Sequence changes in a minibinder against a serine aminopeptidase S33 protein

The target is a serine aminopeptidase S33 domain-containing protein from Pseudomonadota.

Target sequence: MIHSLALAFDSNTRDTWQFDEEPPLPARYFSEAFDAYRLEGRVLPAARRETQWPRLLAIHGARSDYTKLNPILYPLQKRGVASLSFSLSGHHQASGMKREATSLNHNLQEALRYADHLGPHLHAVLGHSLGGALALKVAQAHRASVKKIVLFCPALYPEEAYHKCFGAPFKEAISTPFGFLDSHSLTFLREFDGELMLIMGEYDALKSTDFGGIAGRSVGIANVQSKPFDERRVYSAIPFEVIDAIERSMTPQKLHKLVLPDCDHAIPSWLRANPTRAHGVANQVADFIGMP

Starting minibinder sequence: MKLIEVAKKLLKEGDGAQELLDFDGLSWEEVKEILKEYLSDYNAKEEDDKLKFWDKDEDDPDDPIIVAKKYDDDDNILIYFDSFY

Folding the sequences together gives this model.
């Protein structure tokens, strides 16, 4: 079954992993030529269904590799959810393409390569932050098969930003207040016939009234009530207005929201630090994705 | 030193990583020197109440990877990975 994915399953490059965390169940690794560079990735076969096609494509966030998502993907595997994940170019040292020569469009074409490989078996897409924006684009391209979208503190970008290389050009393209409203992903969400699970950290996507953020791009350091202190400072990394726009694009019956307590933008780190709660989140995600 | 352990954690975690620290027993000048020494493979720039670090191969100090912002009121710093938004 997995052999029919036409992936070149080679030895992994474990010494370049962002997180050196041994999978608790069998994993298959691949390294594949893509244009003038290589992509590294992994298939986690479903527990007790090792020949089943992966139904989930998982996309990590900025300055990360696919191991960033281990705290959600490993317990999902135990729950019978097989996944394919890979490392986006320009976000970790294992990438063969330099960050300043990489754009969101390059990352999107990479994600679409693996979405195309999964083809009609692609049922769910999962994305964290920047990977959330890419997950929405993949779901749009594969709307015939994708029925479940799982987003962890997703970003959303103006269409023009996709053609800007990371660094100052990209930062400039995303700096216009409300610029993300030009995203075609919002129109897609209004038409999407599947369901969206939106998972947010309590201390992310905070309103500008909680700090001196710019309306339409409310990011920055806010003061929040936190245990064990009455008040603490946190960096709110995703604009409230992005999350608000995503929510407003979905009917209530198709939107499932979960807010993680004492959690900021780094949801994978929170899951890694809180394994009992990570198991609970994975149970909810597995139930949401459903069995084939 | 807890400060260096935090910087290591942030570099490893990447997107969204942050930590709030008390710098009890250290001055801001001492904190800056420790961070600069540990992150010596990065460019550094002090701007107002912030110390910013970015890749040596990058000429743009306005696209930092790690930012350390001091708060004189309660002697702490927020160290965070800069947002891609």
């Amino acid at each position: 079954m997995i052999h029919s994915l036409a992936l070149a399953f080679d030895s992994n490059t474990r010494d370049t992993w962002q997180f050196d965390e041994e999978p608790p169940l069998p994993a298959r690794y691949f390294s594949e030529a893509f244009d003038a560079y290589r992509l590294e990735g992994r298939v986690l076969p479903a527990a007790r269904r090792e020949t089943q096609w992966p139904r989930l494509l998982a996309i990590h966030g900025a300055r990360s590799d696919y191991t960033k998502l281990n705290p959600i993907l490993y317990p999902l595997q135990k729950r019978g959810v097989a996944s394919l994940s890979f490392s986006l170019s320009g976000h970790h040292q294992a990438s063969g393409m330099k960050r300043e020569a990489t754009s969101l469009n390059h990352n999107l074409q990479e994600a679409l390569r693996y979405a195309d490989h999964l083809g009609p078996h692609l049922h769910a897409v999962l994305g964290h932050s920047l990977g959330g924006a890419l997950a929405l684009k993949v779901a749009q391209a594969h709307r015939a098969s994708v029925k479940k979208i799982v987003l962890f503190c997703p970003a959303l970008y103006p269409e023009e930003a996709y053609h800007k290389c990371f660094g100052a050009p990209f930062k400039e393209a995303i700096s216009t207040p409300f610029g993300f409203l030009d995203s075609h992903s919002l129109t897609f969400l209004r038409e999407f016939d599947g369901e969206l699970m939106l998972i947010m950290g309590e201390y992310d996507a905070l309103k500008s009234t909680d700090f001196g953020g710019i309306a339409g791009r409310s990011v920055g350091i806010a003061n929040v009530q936190s245990k064990p202190f009455d008040e603490r400072r946190v960096y709110s990394a995703i604009p409230f207005e992005v999350i608000d726009a995503i929510e407003r694009s979905m009917t209530p019956q198709k939107l499932h929201k979960l807010v993680l307590p004492d959690c900021d933008h780094a949801i994978p780190s929170w899951l890694r630090a809180n394994p009992t709660r990570a198991h609970g989140v994975a149970n909810q995600v597995a139930d949401f994705i459903g069995m084939p | 030193m807890k400060l260096i352990e935090v910087a290591k954690k942030l570099l490893k975690e990447g997107d969204g990583a942050q930590e709030l620290l008390d710098f009890d027993g250290l001055s801001w000048e001492e904190v800056k020197e420790i961070l600069k020494e540990y992150l010596s493979d990065y460019n550094a720039k002090e701007e107002d109440d912030k110390l910013k670090f970015w890749d040596k191969d990058e000429d743009d100090p306005d696209d930092p990877i790690i930012v350390a912002k001091k708060y004189d009121d309660d002697d702490n710093i927020l160290i965070y990975f800069d947002s891609f938004y």

All structures and binding outcomes described here are computed predictions, not measurements.

The first variant changes S to T at position 83, in the binder's C-terminal loop, and scores about level with the starting design. Serine lies against target Y235 and A237 and hydrogen bonds to K171 and the backbone of A237. Threonine keeps only the packing against A237, while binder E13 and D15 gain contacts elsewhere. An extra methyl group seems tolerable, but the starting design remains the running best.

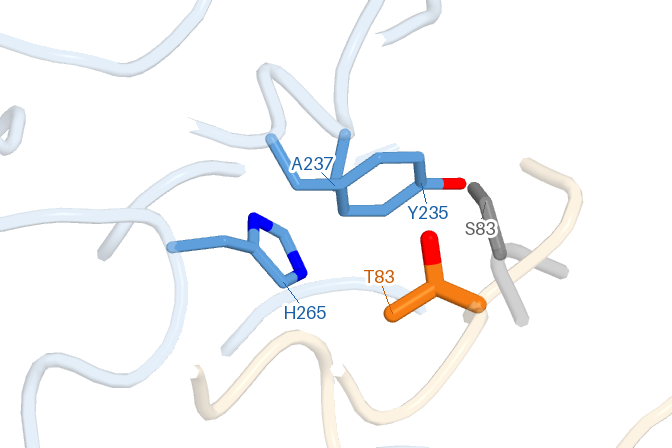
S to T at position 83 near target Y235, A237 and H265, with the old side chain in gray, the new one in orange and target residues in blue. Only one of the repeated predictions is pictured each time, with dashes for its possible hydrogen bonds; the text follows the consensus of the predictions, so the two can differ.

Changing S to Y at position 83 gives a variant that scores far below the running best. The binder can no longer be placed reliably on the target. An aromatic ring may be hard to accommodate where serine sits beside target Y235 and A237.

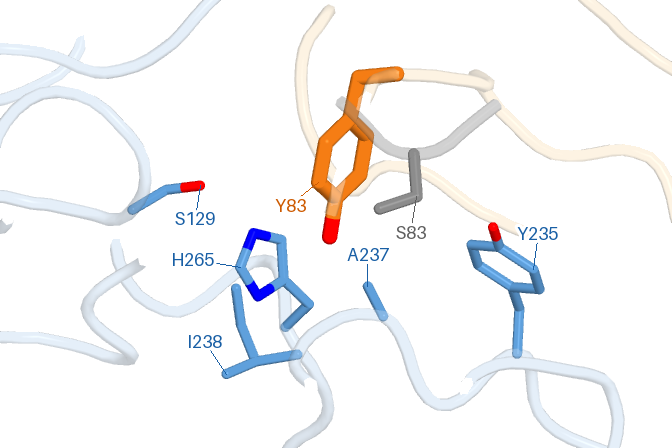
S to Y at position 83, with target S129, Y235, A237, I238 and H265.

With Y to E at position 85, the binder's terminal residue, the design scores below the running best. Tyrosine nestles among target A155, L156, Y157, P239 and V242 and hydrogen bonds to the backbone of L156. The glutamate variant has no dependable binding geometry, plausibly because these largely nonpolar surroundings offer little to a charged side chain.

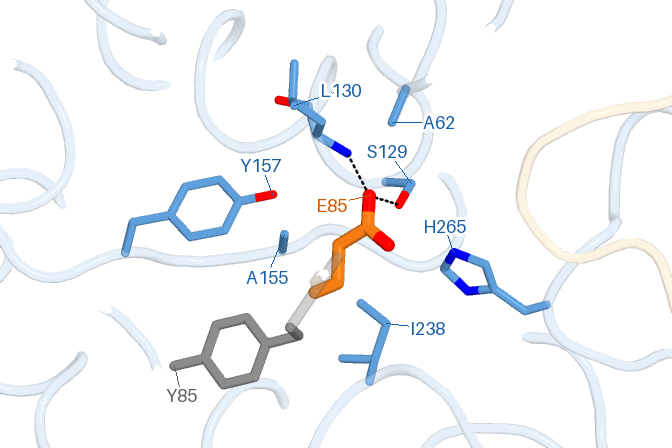
Y to E at position 85, with target L130, A155, Y157 and I238.

Two mutations, G to Y at position 14 and Y to V at position 71, together score far below the running best. Binder G14, in a loop, grazes target Q18, R63 and K68, while binder Y71, on strand 4, rests against target R233. The variant's placement is uncertain. Crowding of the loop or loss of the ring beside R233 could each be responsible.

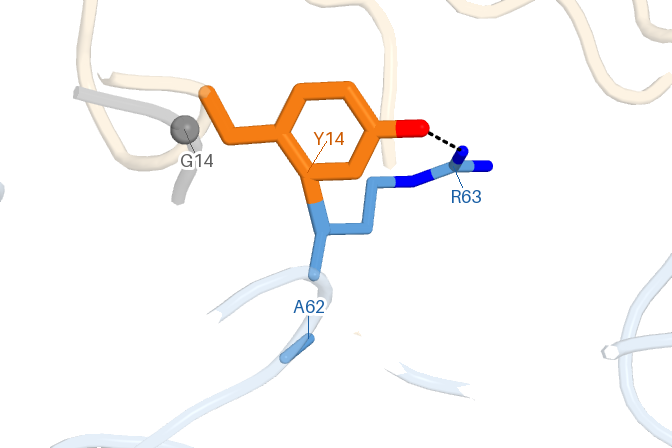
G to Y at position 14, with target A62 and R63.

The next variant pairs G to F at position 16 with N to M at position 76 and scores below the running best. The loop glycine only skims target D264, H265 and A266, whereas phenylalanine presses against A237 and H265. On strand 5, methionine gives up asparagine's faint contact with target R233. Binder D15 also loses its hydrogen bond to target S129. The added ring may disturb its neighbors, although neither mutation is tested alone.

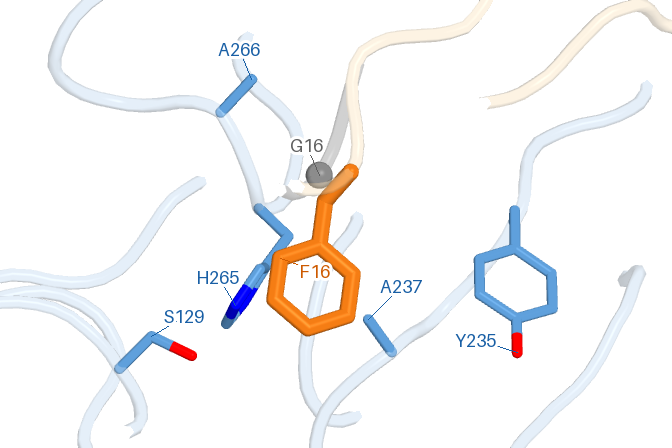
G to F at position 16, with target A237, H265 and A266.

Combining D to Y at position 15 with N to V at position 76 yields a design that scores far below the running best. Binder D15, in a loop, hydrogen bonds to target S129 and the backbone of A62, and the variant has no trustworthy fit. Since binder N76 hardly reaches the target, replacing the compact, polar aspartate is the likelier cause, though this is an inference.

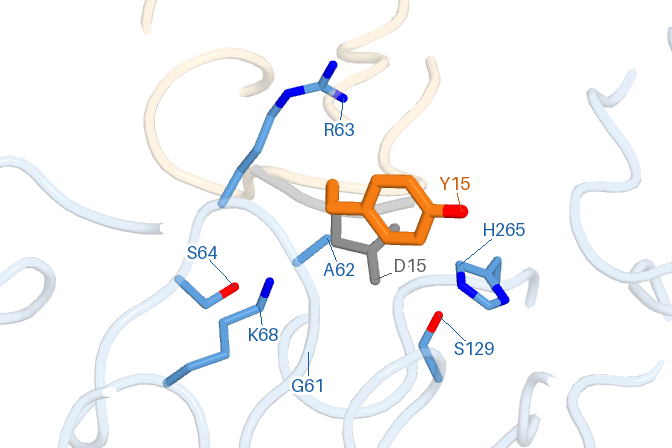
D to Y at position 15, with the variant laid onto the earlier design's pose near target A62, K68 and S129.

A single loop mutation, L to K at position 21, scores far above the starting design and becomes the running best. Leucine has no lasting contact with the target, and lysine only brushes target E231. Elsewhere, binder D15 leaves its packing with target A62 and its hydrogen bond to S129 for a salt bridge with K68 and contact with A266. Binder E13 settles against target S269, and binder Q18 loses its hydrogen bond to target Y235. A positive charge near E231 may encourage a different seating, but so light a contact does not explain the size of the gain.

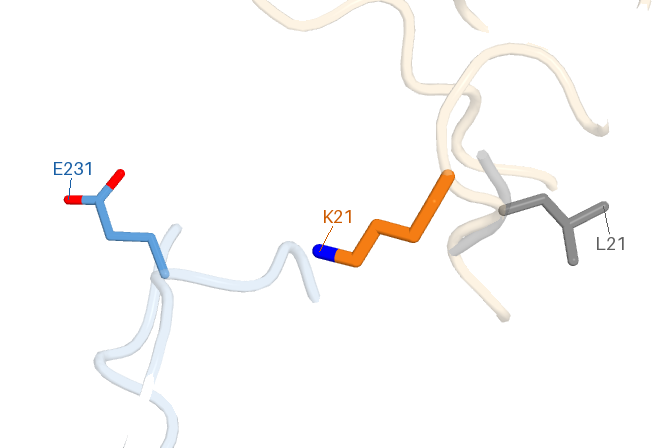
L to K at position 21 near target E231, with the old binder laid onto the new pose.

With K21 carried forward, D to F at position 60 scores about the same as the running best and is not kept. The loop aspartate lies at the fringe of target A168, and phenylalanine finds no stable partner. Binder Y85 loses contact with target A155. Added nonpolar surface presumably offers little if it does not meet the target.

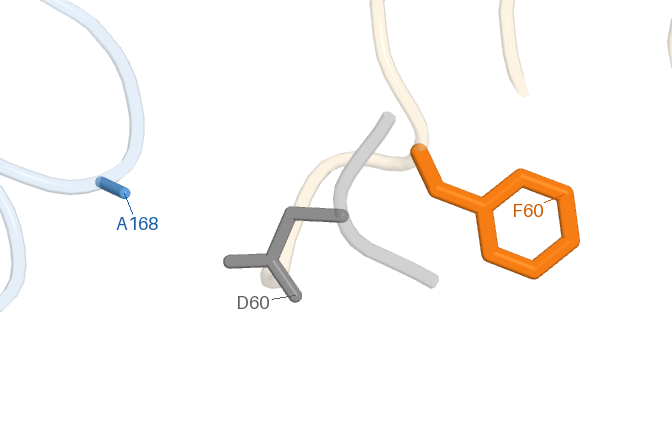
D to F at position 60, with target A168.

A variant carrying E to I at position 13 and F to Y at position 84 scores below the running best. Binder E13, on helix 1, lies against target F19, hydrogen bonds to S269 and forms a salt bridge with R272. Isoleucine loses these interactions, although it still touches S269 and bonds through its backbone to target Q18 and K68. In the terminal loop, tyrosine keeps phenylalanine's contacts with target R99 and F170, exchanges A62 for F166 and hydrogen bonds to R99. Binder Y85 slips from target A155 and Y157. Losing glutamate's polar interactions is a plausible cost, but either mutation could contribute.

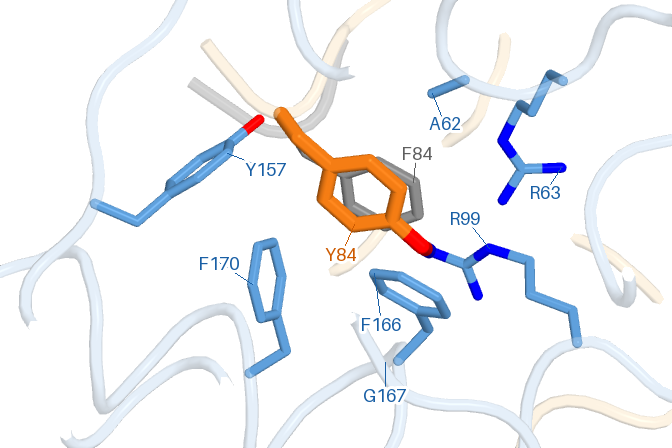
F to Y at position 84, with target A62, R99, F166 and F170.

Changing Y to V at position 85 leaves the design scoring about level with the running best, so tyrosine stays. Here tyrosine contacts target A155, Y157, I238 and P239 and bonds to the backbone of L156. Valine instead meets target A62 and L130, and binder F84 gains target I174. Taken with the earlier glutamate variant, this suggests that nonpolar character matters more than the ring itself.

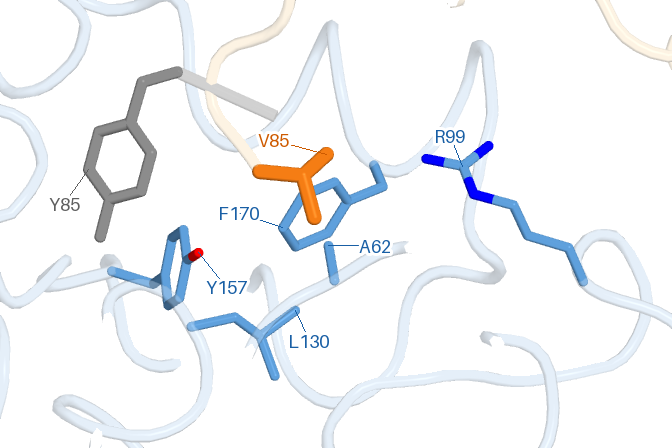
Y to V at position 85 near target A62, L130 and Y157, with the old binder laid onto the new pose.

Together, Y to R at position 71 and F to Y at position 84 score far below the running best. Like tyrosine, arginine lies along target R233, and it adds a salt bridge with target E231. However, it brings a positive charge close to R233, which loses its salt bridge with binder D73. Binder Y84 contacts target A62, F166 and F170 but no longer R99. Charge repulsion is a reasonable explanation, though tyrosine at 84 appears in both this variant and the earlier pair and may share the blame.

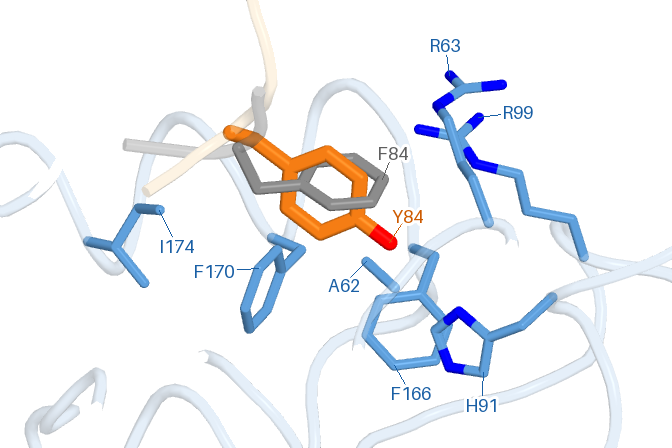
F to Y at position 84, with target A62, R99, F166, F170 and I174.

On strand 5, D to N at position 75 scores on a par with the running best and is not retained. Neither side chain holds a contact with the target, so this charge appears dispensable. Binder D63 gains a salt bridge with target K171 without evident benefit.

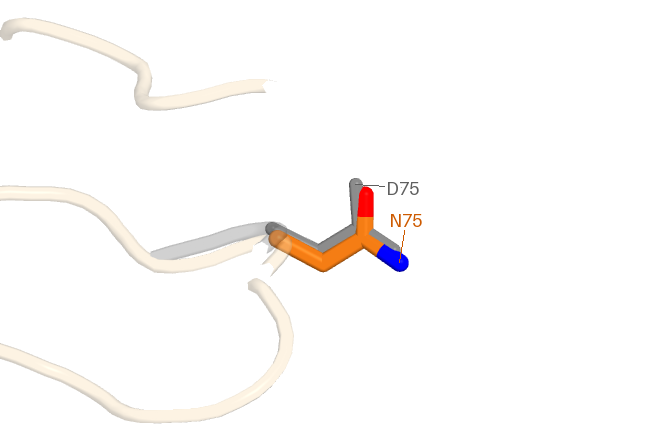
D to N at position 75, with no target residue close enough to be drawn.

The variant with Y to K at position 80 and S to Y at position 83 scores below the running best. Lysine on strand 5 preserves tyrosine's contacts with target I221 and Y235. Binder S83, now only lightly touching target Y235 and A237, gives way to a ring against H265. Binder A17 loses its backbone hydrogen bond to target D264, and binder D73 its salt bridge with target R233. Tyrosine at 83 finds a place this time, but its earlier result suggests that its bulk still carries a cost. Lysine's share is unresolved.

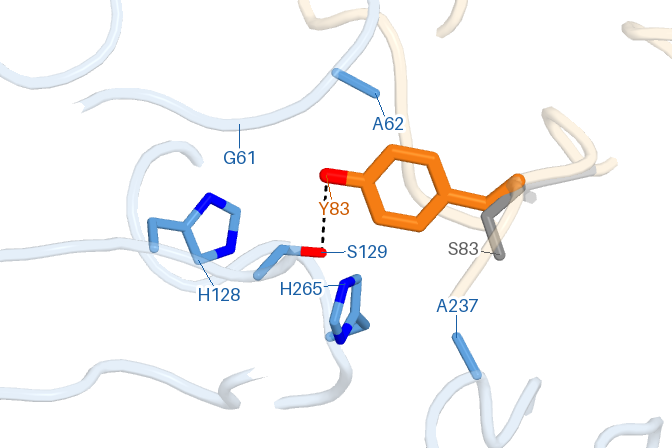
S to Y at position 83, with target H128, S129, A237 and H265.

Adjacent loop mutations, P to D at position 61 and D to F at position 62, score above the running best, and both are carried forward. Proline has no persistent target contact, whereas binder D61 lies against target A168 and makes a backbone-to-backbone hydrogen bond with it. At position 62, a backbone hydrogen bond to target K171 gives way to a ring resting on R99, E100, F166 and G167. Target R63 gains a salt bridge with binder E58 and a hydrogen bond with binder S83. Binder D63 switches from target R99 to K171, and binder Y85 leaves target A155 and Y157. The ring probably suits F166 and the nonpolar stretches of the charged side chains nearby, but the gain belongs to the pair.

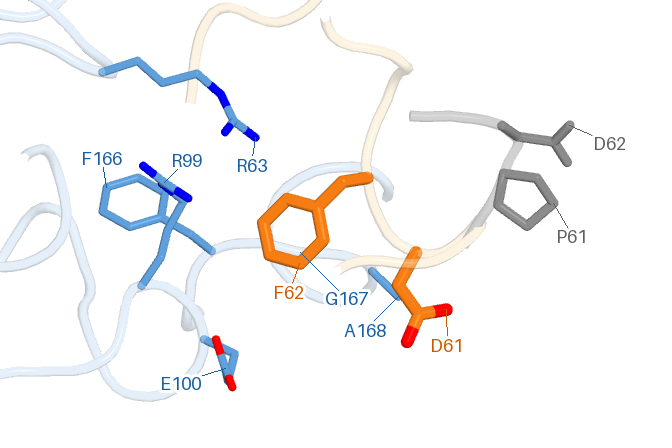
P to D at position 61 and D to F at position 62 near target R99, E100, F166, G167 and A168, with the old binder laid onto the new pose.

Introducing E to G at position 19 and D to T at position 60 produces a variant that scores far below the new running best. Binder E19, on strand 1, engages target R233 through packing, a salt bridge and a hydrogen bond to its backbone, while binder D60 merely grazes target K171. No reliable arrangement emerges for the variant. Glycine removes the side chain and may loosen the strand, making it the likelier, though unproven, cause.

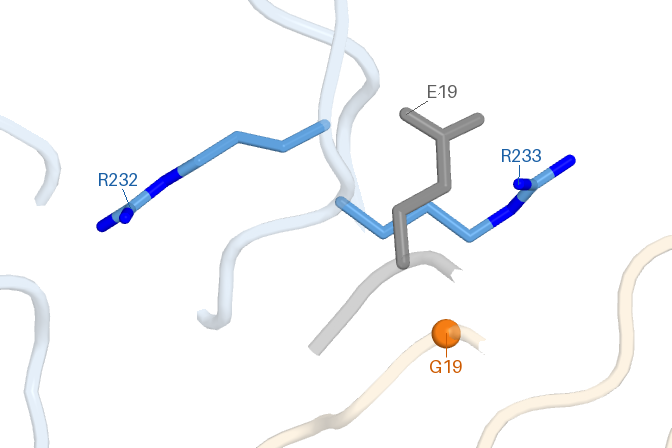
E to G at position 19, with target R232 and R233.

The mutation F to S at position 62 scores below the running best. Serine scarcely reaches target K171 and loses the ring's contacts with R99, E100, F166 and G167. Binder D61 also lets go of target A168, and binder S83 loses its bond to target R63, although binder Y85 regains target A155 and Y157. This variant isolates a contribution from phenylalanine, which may both cover the target surface and hold the neighboring backbone in place.

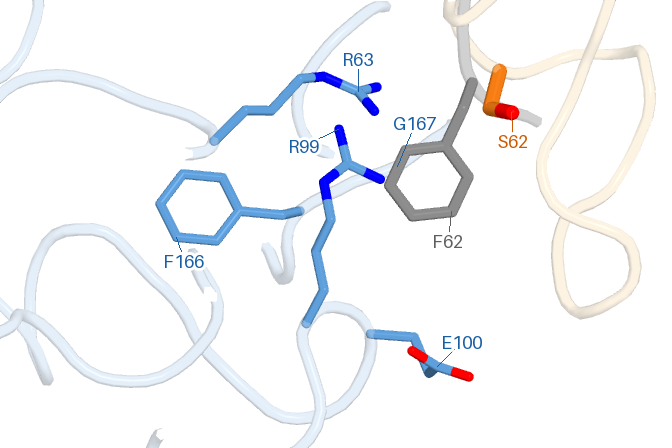
F to S at position 62, with target R99, E100, F166 and G167.

On helix 1, K to R at position 9 scores about even with the running best, and lysine stays. Both side chains are positive and only just reach target S269, consistent with a peripheral position.

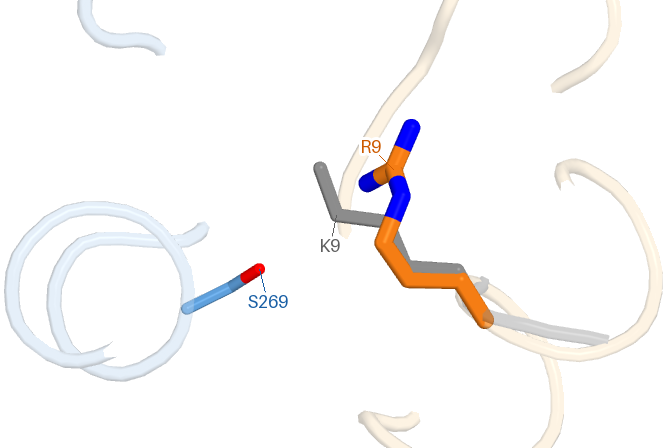
K to R at position 9, with target S269.

The overall best design carries L to K at position 21, P to D at position 61 and D to F at position 62. It scores far above the starting design, and its interface is predicted with confidence.

Final sequence: MKLIEVAKKLLKEGDGAQELKDFDGLSWEEVKEILKEYLSDYNAKEEDDKLKFWDKDEDDDFDPIIVAKKYDDDDNILIYFDSFY

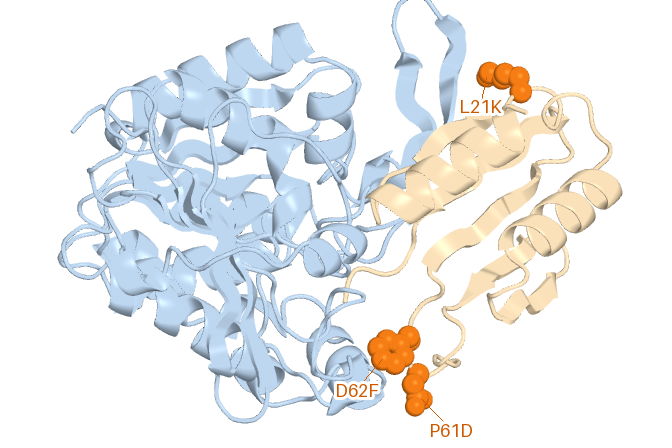
The whole final complex, with the target in pale blue, the binder in pale orange and the side chains that differ from the start as orange spheres.

The predictions favor a binder that meets this target's basic residues with acidic ones. In the final model, binder E13 pairs with target R272, D15 with target K68, D55 and E58 with target R63 and R99, and D63 with target K171, while binder E19, D73 and D74 gather around target R233. Support for these pairings comes from modelled contacts and, for positions 13, 15 and 19, from double mutations. At binder position 21, near target E231, lysine is strongly favored over leucine.

Nonpolar contacts complete the predicted interface. Phenylalanine is favored at binder position 62, against target R99, E100, F166 and G167. Binder Y71 lies on target R233, Y80 on target I221 and Y235, and F84 on target Y235, A237 and H265. Position 83 does best with a small side chain such as serine or threonine, and position 85 with a hydrophobic one such as tyrosine or valine. The predictions disfavor tyrosine at 83, glutamate at 85 and serine at 62. Less certainly, because the mutations come in pairs, they also disfavor large rings in place of G14, D15 or G16, removal of the acids at 13 and 19, tyrosine at 84, and a positive charge at 71 beside target R233.